The binder, an antibody Fv, covered a largely helical surface of a CARD domain-containing protein from Percomorphaceae, together with both ends of the target chain. All structures were computed, and the effect of each swap was deduced from how a structure predictor scored the interface, without any measurement.

Target: MLLTVYSQFIDRVSEPVLKKLLDKLLEQHVINDQEMESVRSQQSRADKARDVIDTVRRKGSKASSLLIDALCEEDPCLFTELNLM

Starting design: VH: QVQLVQSGGEVKKPGASVKVSCKASGYTGRPDILSWVRQAPGQGLEWMGWIIVKPDFTNYEQKFQGRVTMTTDTSTGTAYMELRSLTSDDTAVYYCARQLRLPFYLPTGGALGVWGQGTTVTVSS VL: DIQLTQSPDSLAVSLGERATINCKSSQSLLDDDYGKNALAWYQQKPGQPPKLLIYWEDKLFSGVPDRFSGSGSGTDFTLTISSLQAEDVAVYYCQQKFNRIITFGGGTKVDIK

Co-folded model of the target and the binder:
């Protein structure tokens, strides 16, 4: 699922939204502290977004669904534009 | 399985408003998309708009903008559609319908998988 | 806005024979992200809400008999009932989603000849 929207998520997610997504993913134990720090160490917004989506995809379909749920809550406009509905 | 149960039929006079409720049983707590669709007697289906239940993000058909308000109450699992400034042309059965959800957000192209039983609204002098 | 034109308006078919319902879109329904046409089909019997039959043009919804099938080419779409049963008497609607807007076709009434 996330693979079909991969490039659009990376291109379009804002840094404020990305920070909120990371907080939710940490709270829900989708990512750990080490993975959070890896994302934060990226130099660009696009590289941070890529690190997030790559990490979540590799953890399976449940993790991917939790990211999509969080995106719907934090940026419903982007959620609908990615046709995730 | 999710079931959608709507409020009972109503008779209204021109110029009044109506507020139809739609309660979801078996709600999972995940973001959900509900459409409201109406059907005048002997007529086809007319989409009015949709709402994302969490966080209450709406999109209305142009014809209804300014007259319709869609809301939710997540504590009770109930969605509402209010239509104002009623005319006899608004006499119809009003349905709520949930977008089909496949596991893991597999896309469905906007298909409406679960429908409420409908609420008949009659507008007459 | 996309318009969906269904034909015929009504159709009478003998029991066990094939029923064919057409839906034509004024524009492409291709979803760029998924690479499939965003078209659904519904059945509605008198006094009942619509029921989903087909989504993504040709995907059969769970619990729907396999005598129902969907197909399409370009902007022309077809719902086929391979062997009409008595319980298939209903009105059938096509539906699209494009640019976050949902539109229904005008409906096709199917009766037994």
């Amino acid at each position: 699922m996330l693979l079909t929207v991969y490039s659009q998520f990376i291109d379009r997610v804002s840094e404020p939204v990305l920070k909120k997504l990371l907080d939710k993913l940490l709270e829900q134990h989708v990512i750990n502290d080490q993975e959070m720090e890896s994302v934060r160490s990226q130099q660009s917004r696009a590289d941070k977004a890529r690190d997030v989506i790559d990490t979540v995809r590799r953890k399976g379909s449940k993790a991917s669904s939790l990211l999509i749920d969080a995106l719907c809550e934090e940026d419903p406009c982007l959620f609908t534009e990615l046709n995730l509905m | 399985q999710v079931q959608l149960v709507q409020s009972g039929g109503e008779v209204k006079k021109p110029g009044a408003s109506v507020k139809v409720s739609c309660k979801a049983s078996g709600y999972t707590g995940r973001p959900d998309i509900l459409s409201w669709v109406r059907q005048a007697p002997g007529q086809g289906l007319e989409w009015m708009g949709w709402i994302i239940v969490k966080p209450d993000f709406t999109n209305y058909e142009q014809k209804f903008q300014g007259r319709v308000t869609m809301t939710t109450d997540t504590s009770t699992g109930t969605a509402y559609m209010e239509l104002r400034s009623l005319t006899s042309d608004d006499t119809a059965v009003y349905y709520c319908a949930r977008q089909l959800r496949l596991p893991f957000y597999l896309p469905t192209g906007g298909a409406l998988g679960v429908w409420g039983q409908g609420t008949t609204v009659t507008v007459s002098s | 806005d996309i318009q969906l034109t269904q034909s015929p308006d009504s159709l009478a078919v003998s029991l066990g024979e094939r029923a064919t319902i057409n839906c034509k879109s004024s524009q492409s329904l291709l979803d760029d992200d998924y690479g499939k046409n965003a078209l659904a089909w519904y059945q509605q019997k008198p006094g009942q809400p619509p029921k989903l039959l087909i989504y993504w043009e040709d995907k059969l919804f769970s619990g729907v008999p396999d005598r129902f099938s969907g197909s399409g080419s370009g902007t022309d779409f077809t719902l086929t009932i391979s062997s009409l049963q008595a319980e298939d008497v209903a009105v059938y609607y096509c539906q699209q989603k494009f640019n976050r807007i949902i539109t229904f076709g005008g409906g096709t009434k199917v009766d037994i000849k």

Numbering ran sequentially along each chain. Binder residues are labelled VH or VL, and unlabelled residues belong to the target.

In the starting model, CDR-H1 and CDR-H2 lay across the stretch from Asp69 to Met85, with salt bridges from VH Arg30 to Asp69 and from VH Lys54 to Glu73. CDR-H3 reached Ser61 and Ser65, while VL made hydrogen bonds to Gln8, Thr80 and Asn83.

## Step 1: CDR-H1 and CDR-L3

VH Pro31Gly with VL Lys97Arg ranked worse than the starting design. The proline had rested against Asp69 and Cys72, and the lysine had hydrogen-bonded to Asn83. The variant could not be placed reliably, but glycine may have cost the loop both rigidity and packing.

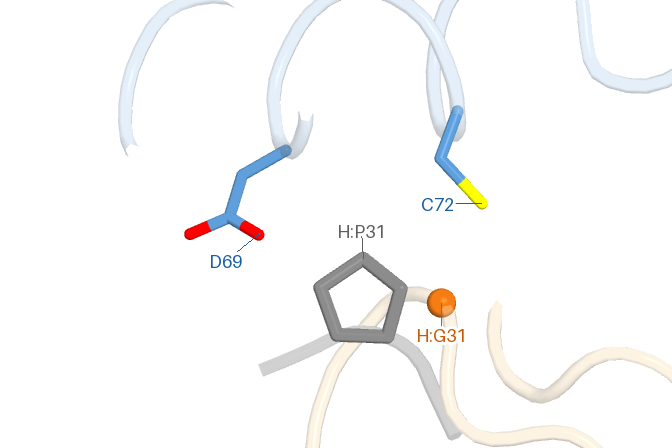
VH Pro31Gly is overlaid on the earlier pose near Asp69 and Cys72, with the old side chain gray, the new orange and target residues blue. Throughout, dashed lines are the polar contacts of just the one model drawn; only those that persist from model to model count as bonds in the text.

## Step 2: CDR-H1 and CDR-H2

The swaps VH Pro31Arg, Pro55Val and Phe57Gln greatly underperformed in silico. The original residues had covered Asp69, Cys72, Glu73, Pro76 and Cys77. No dependable pose emerged, though polar side chains at VH 31 and 57 plausibly suited this partly nonpolar strip poorly.

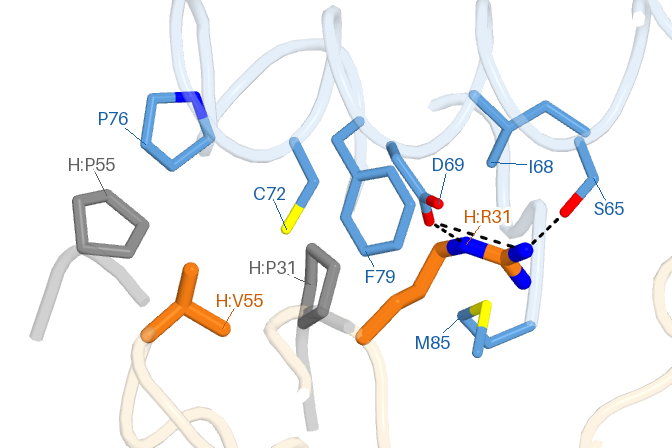
VH Pro31Arg and Pro55Val are shown with target residues including Asp69, Cys72 and Pro76.

## Step 3: CDR-H1, CDR-H3 and CDR-L1

VH Arg30His, Phe104Tyr and Pro107Phe with VL Asp33Ile ranked about level with the parent sequence, which was kept. VH Phe107 gained nonpolar contacts with Ile68, Phe79, Leu84 and Met85, and VL Ile33 met Val5 and Asn83. These gains may have been offset by loss of the Asp69 salt bridge, the Gln8 hydrogen bond and the Ser61 contact.

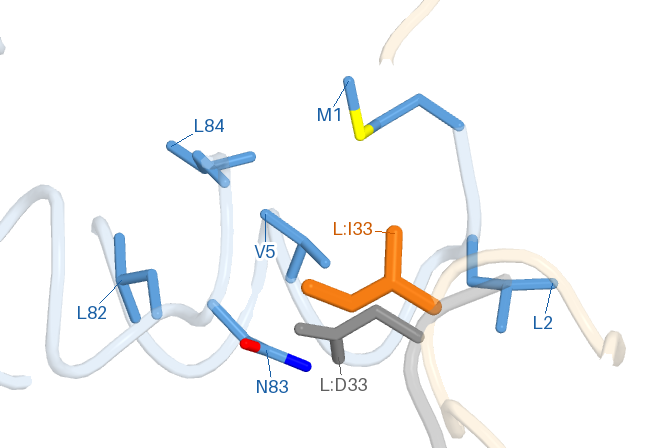
VL Asp33Ile is shown near Val5 and Asn83, with the old binder overlaid on the new pose.

## Step 4: CDR-H2 and CDR-H3

VH Lys54Arg, Pro55Phe and Phe104Gly were together inferior by the score. The old residues had contacted Glu73, Pro76, Ser61 and Lys62. Arginine preserved the charge opposite Glu73, but the variant's position was too uncertain to explain the decline.

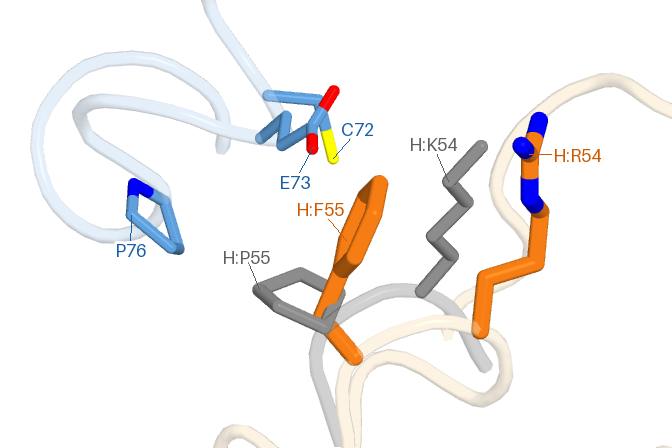
VH Pro55Phe and Lys54Arg are shown with Cys72, Glu73 and Pro76.

## Step 5: CDR-H3

VH Phe104Gly with Tyr105Gly outperformed the parent sequence in silico and replaced it. The phenylalanine had lain against Ser61 and Lys62, and the tyrosine against Ser65, Ile68 and Phe79, with a hydrogen bond to Asp69. The glycines only skimmed this helix. VH Pro107 gained contact with Met85, while VL hydrogen bonds to Asn83 and Thr80 were lost. Shedding contacts does not readily explain an improvement, but a slimmer, more flexible loop may have seated better.

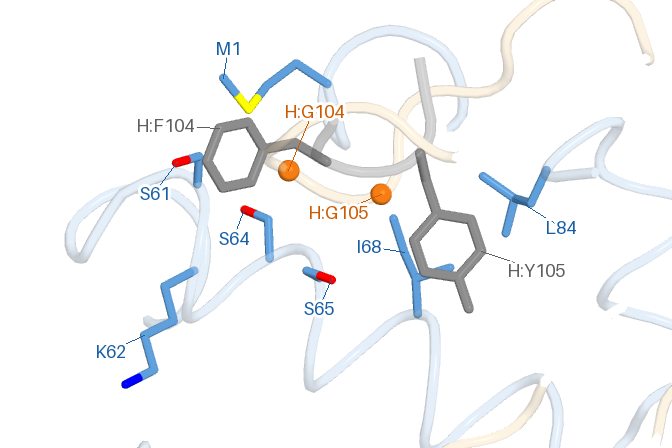
VH Tyr105Gly and Phe104Gly are shown with target residues including Ser61, Lys62, Ser65 and Ile68.

## Step 6: CDR-H2 and CDR-L1

VH Phe57Asn with VL Asp33Lys was expected to reduce affinity sharply. The aromatic ring had spanned Pro76, Cys77 and Thr80, whereas asparagine reached only Pro76. VL Lys33 exchanged a hydrogen bond to Asn83 for one to Gln8 and touched Leu82, which apparently did not compensate.

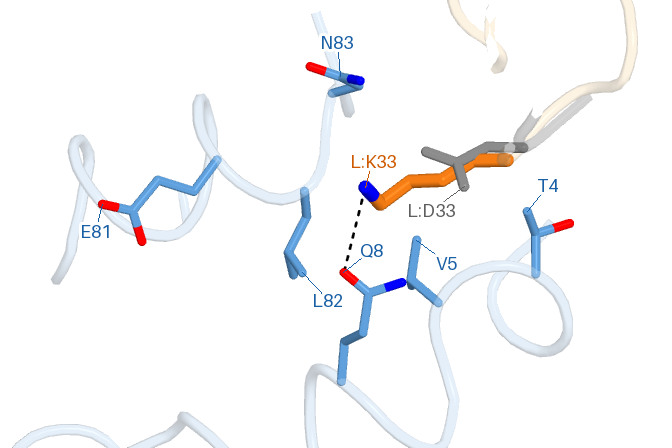
VL Asp33Lys is shown with Gln8, Leu82 and Asn83.

## Step 7: CDR-H2, CDR-L1 and CDR-L3

Combining VH Phe57Asp with VL Asp33Arg and Arg100Leu ranked far worse. VL Arg33 hydrogen-bonded to Gln8 and the backbone of Glu81 and Leu82, and VL Leu100 kept the Thr80 contact. However, VH 57 again lost Cys77 and Thr80, and VH Pro107 and VL Lys97 let go of Met85. The lost contacts may have outweighed the new polar ones.

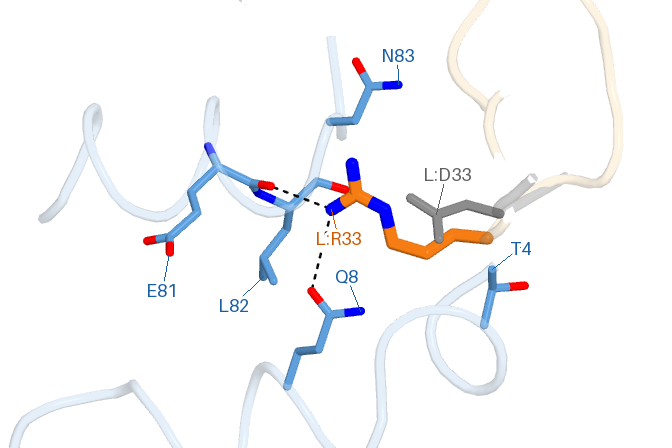
VL Asp33Arg is shown with Gln8, Glu81, Leu82 and Asn83.

## Step 8: CDR-H2 and CDR-H3

VH Trp50Arg, Pro55Arg and Gly104His proved far inferior by the score, and no trustworthy complex was obtained. The tryptophan had covered Thr80 and Met85, and the proline Glu73 and Pro76. Long, charged side chains were probably poor substitutes for these rings.

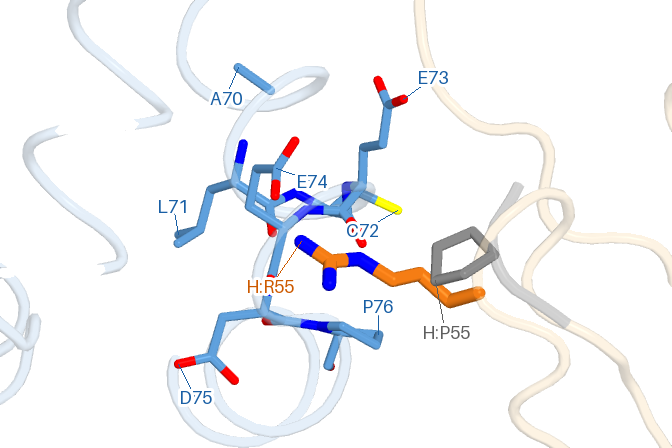
VH Pro55Arg is overlaid on the earlier pose near Cys72, Glu73 and Pro76.

## Step 9: CDR-H1, CDR-H2 and CDR-L1

With VH Arg30Phe and Lys54Pro and VL Asp33Gly, the design ranked much worse. The swaps removed side chains that had formed salt bridges to Asp69 and Glu73 and hydrogen bonds to Ser65 and Asn83. The resulting pose was uncertain, so the costliest loss could not be identified.

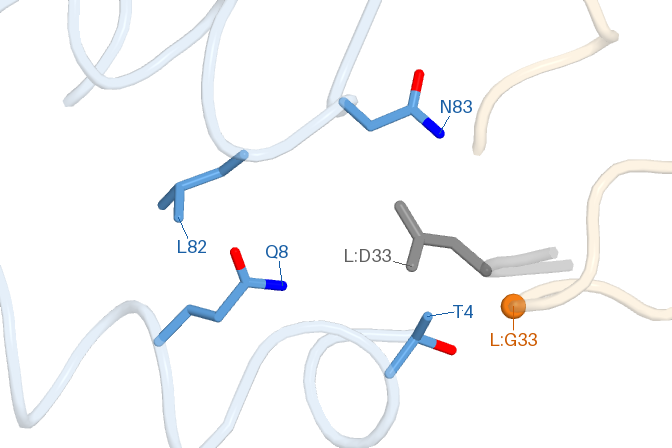
VL Asp33Gly is overlaid on the earlier pose near Gln8 and Asn83.

## Step 10: CDR-H1 and CDR-H2

VH Arg30Gln with Phe57Trp underperformed in silico by a wide margin. Glutamine could not reproduce the salt bridge to Asp69, and tryptophan may have been too large for the site at Pro76, Cys77 and Thr80. The model was too unreliable to confirm either explanation.

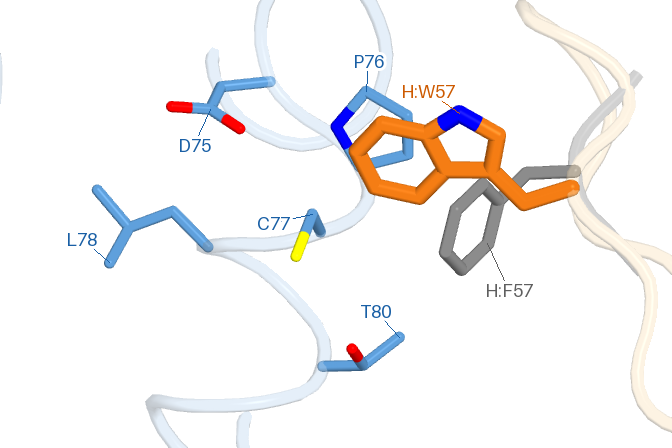
VH Phe57Trp is overlaid on the earlier pose near Pro76, Cys77 and Thr80.

## Step 11: VH loops and CDR-L3

VH Arg30Tyr, Pro55Gly and Pro107Leu with VL Arg100His were expected to reduce affinity greatly. The arginines had engaged Ser65, Asp69 and Thr80, and the prolines Glu73, Pro76, Leu84 and Met85. Removing both prolines may have loosened the loops, although no credible pose was available to show this.

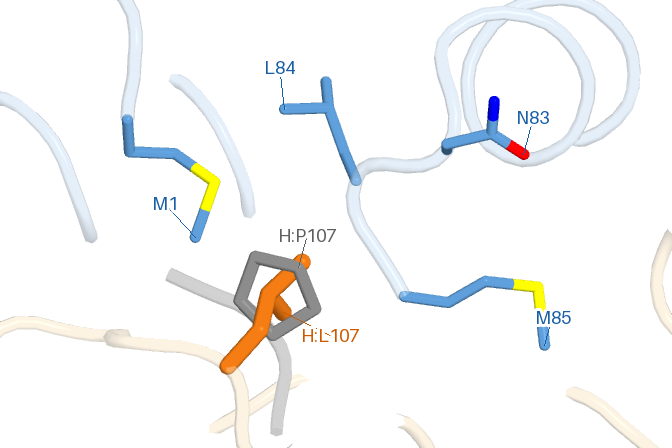
VH Pro107Leu is shown with Met1, Asn83, Leu84 and Met85.

## Step 12: CDR-H2 and CDR-H3

The set VH Phe57Gln, Gln99Met and Gly104Leu was inferior by the score. VH Met99 made fuller contact with Met85, but VH Leu104 only grazed Ser61 and Ser65, and VH Ile52 lost Phe79. Like the earlier polar replacements, VH Gln57 retained Pro76 alone, again suggesting that this site favored the ring.

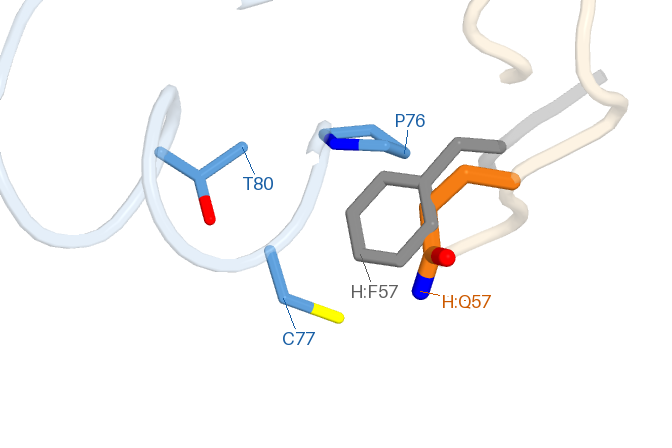
VH Phe57Gln is shown with Pro76, Cys77 and Thr80.

## Step 13: CDR-H1, CDR-L1 and CDR-L3

VH Arg30Ala with VL Asp31Gln and Arg100Asn ranked better and became the parent sequence. Alanine gave up the Ser65 hydrogen bond and the Asp69 salt bridge, so neither was indispensable. VL Gln31 preserved the hydrogen bond to Asn83, and VL Asn100 formed one to the Thr80 backbone. VL Asp33 shifted from Asn83 to Val5, while VL Tyr34 met Asn83. A better fit of VL may have contributed, but no swap was tested alone.

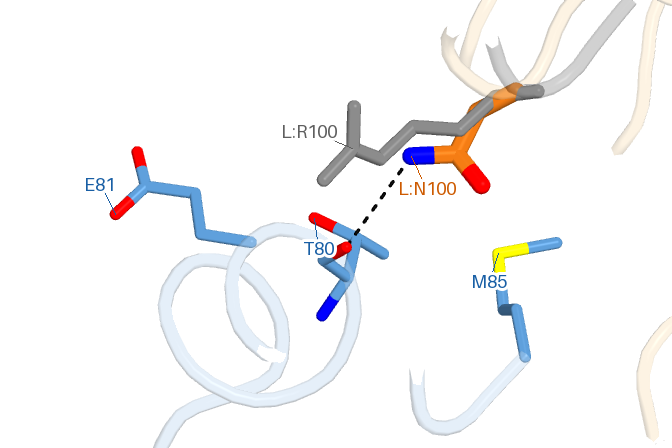
VL Arg100Asn is shown with Thr80, Glu81 and Met85.

## Step 14: CDR-H2, CDR-L1 and CDR-L3

VH Pro55Val with VL Asp32Ser, Asp33Asn and Lys97Phe was expected to enhance affinity, and all were carried forward. VL Phe97 replaced a hydrogen bond to the Met85 backbone with packing against that residue, a natural pairing of aromatic ring and methionine. VH Val55 kept Glu73 and Pro76, VL Asn33 kept Val5, and VL Ser32 made no consistent contact.

Elsewhere, VH Pro31 gained Ile68 and Phe79, and the VH Gly29 backbone hydrogen-bonded to Ser65. This tighter fit may have outweighed the loss of links from VH Arg101 to Asp69, VH Pro107 to Met85 and VL Gln31 to Asn83.

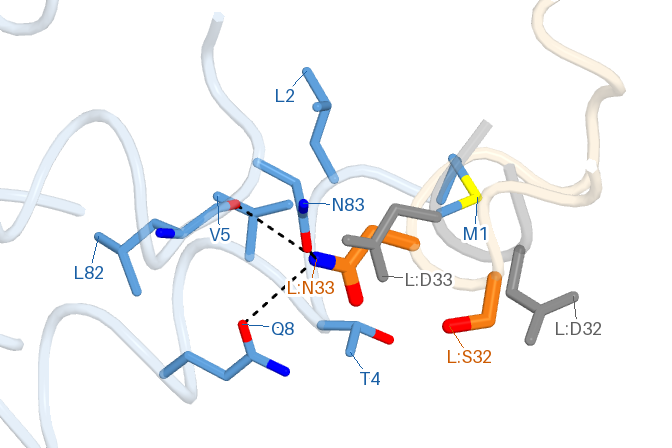
VL Asp33Asn and Asp32Ser are shown with target residues including Leu2, Val5 and Asn83.

## Step 15: CDR-H2 and CDR-H3

VH Lys54Glu, Phe57Tyr and Gly104Phe underperformed in silico. The lysine had by then paired with Asp69, and glutamate lost that salt bridge, presumably through charge repulsion. Tyrosine preserved the Pro76 and Cys77 contacts. The restored VH Phe104 regained Ser61 and Lys62, but CDR-H1 lost contacts with Ser65, Ile68 and Asp69.

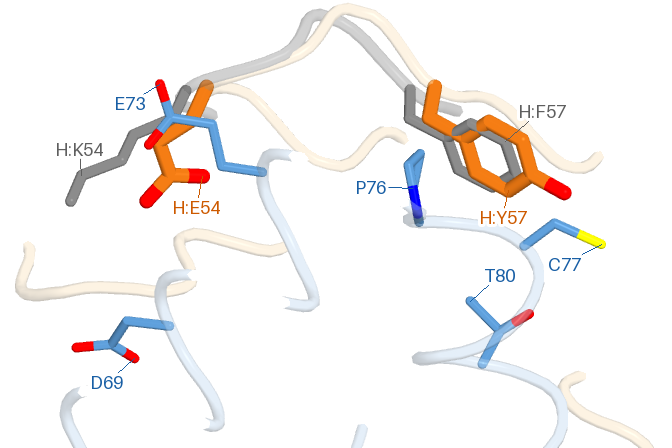
VH Phe57Tyr and Lys54Glu are shown with Asp69, Glu73, Pro76 and Cys77.

## Step 16: CDR-H2, CDR-H3 and CDR-L1

VH Trp50Gln, Val55Phe and Gly105Asp with VL Gln31His ranked far worse, and the binder could not be positioned with any certainty. VH Gly105 and VL Gln31 had made only glancing contacts. Likelier causes were the loss of tryptophan over Thr80 and Met85, or crowding by phenylalanine at Glu73 and Pro76.

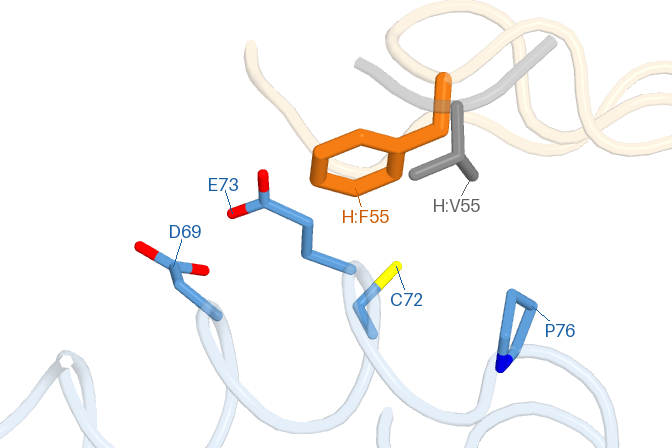
VH Val55Phe is shown with Asp69, Cys72, Glu73 and Pro76.

## Step 17: CDR-H1 and CDR-H3

VH Gly29His with Gln99Phe was roughly equivalent by the score and was not retained. VH Phe99, Pro107 and Gly110 gained contacts with Met85, and VH Arg101 again paired with Asp69. In an apparent trade, VH 29 lost its Ser65 hydrogen bond, VH Pro31 lost Ile68 and Phe79, and VH Ile52 lost Phe79.

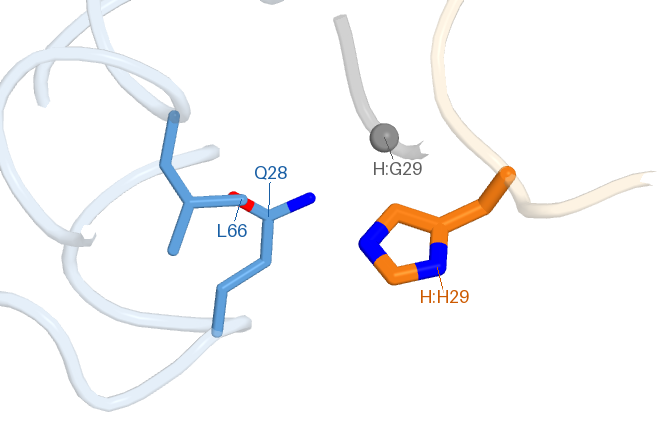
VH Gly29His is shown with Gln28 and Leu66, with the old binder overlaid on the new pose.

## The final design and the target's preferences

The best design came from step 14 and combined the swaps of steps 5, 13 and 14. It ranked far better than the start, and its interface was predicted with confidence.

Final design: VH: QVQLVQSGGEVKKPGASVKVSCKASGYTGAPDILSWVRQAPGQGLEWMGWIIVKVDFTNYEQKFQGRVTMTTDTSTGTAYMELRSLTSDDTAVYYCARQLRLPGGLPTGGALGVWGQGTTVTVSS VL: DIQLTQSPDSLAVSLGERATINCKSSQSLLQSNYGKNALAWYQQKPGQPPKLLIYWEDKLFSGVPDRFSGSGSGTDFTLTISSLQAEDVAVYYCQQFFNNIITFGGGTKVDIK

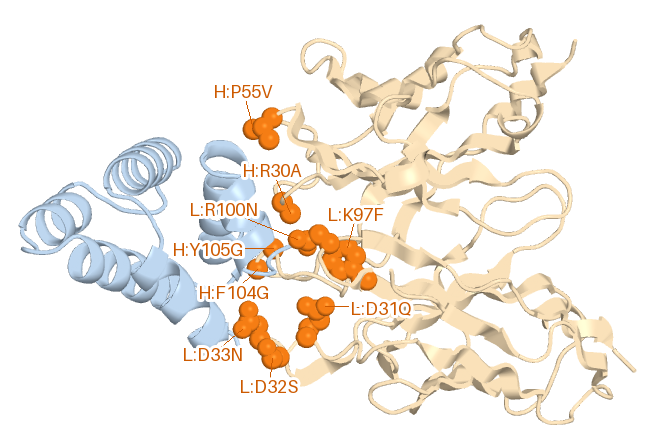
The whole final complex is shown with the target pale blue, the binder pale orange and side chains differing from the start as orange spheres.

Because swaps were always combined, preferences at single positions remained inferences. The predictions favored a largely nonpolar center, with VH Pro31, Ile33 and Ile52 covering Ile68, Cys72 and Phe79, and with VH Trp50 and VL Phe97 against Met85. They also favored compact valine or proline at VH 55, phenylalanine at VH 57 over Pro76 and Cys77, and lysine at VH 54 facing the acidic Asp69 and Glu73.

At the margins, the predictions favored small residues at VH 30, 104 and 105, and neutral polar ones at VL 31 to 33 and 100. VL Tyr34 and VH Leu106, Pro107 and Arg101 held the target's chain ends through packing and hydrogen bonds to its backbone. The changes to avoid, judging by the lower-ranked variants, were replacement of VH Pro31 or Trp50, polar residues at VH 57, bulk at VH 55, negative charge at VH 54 and long basic side chains at VL 33.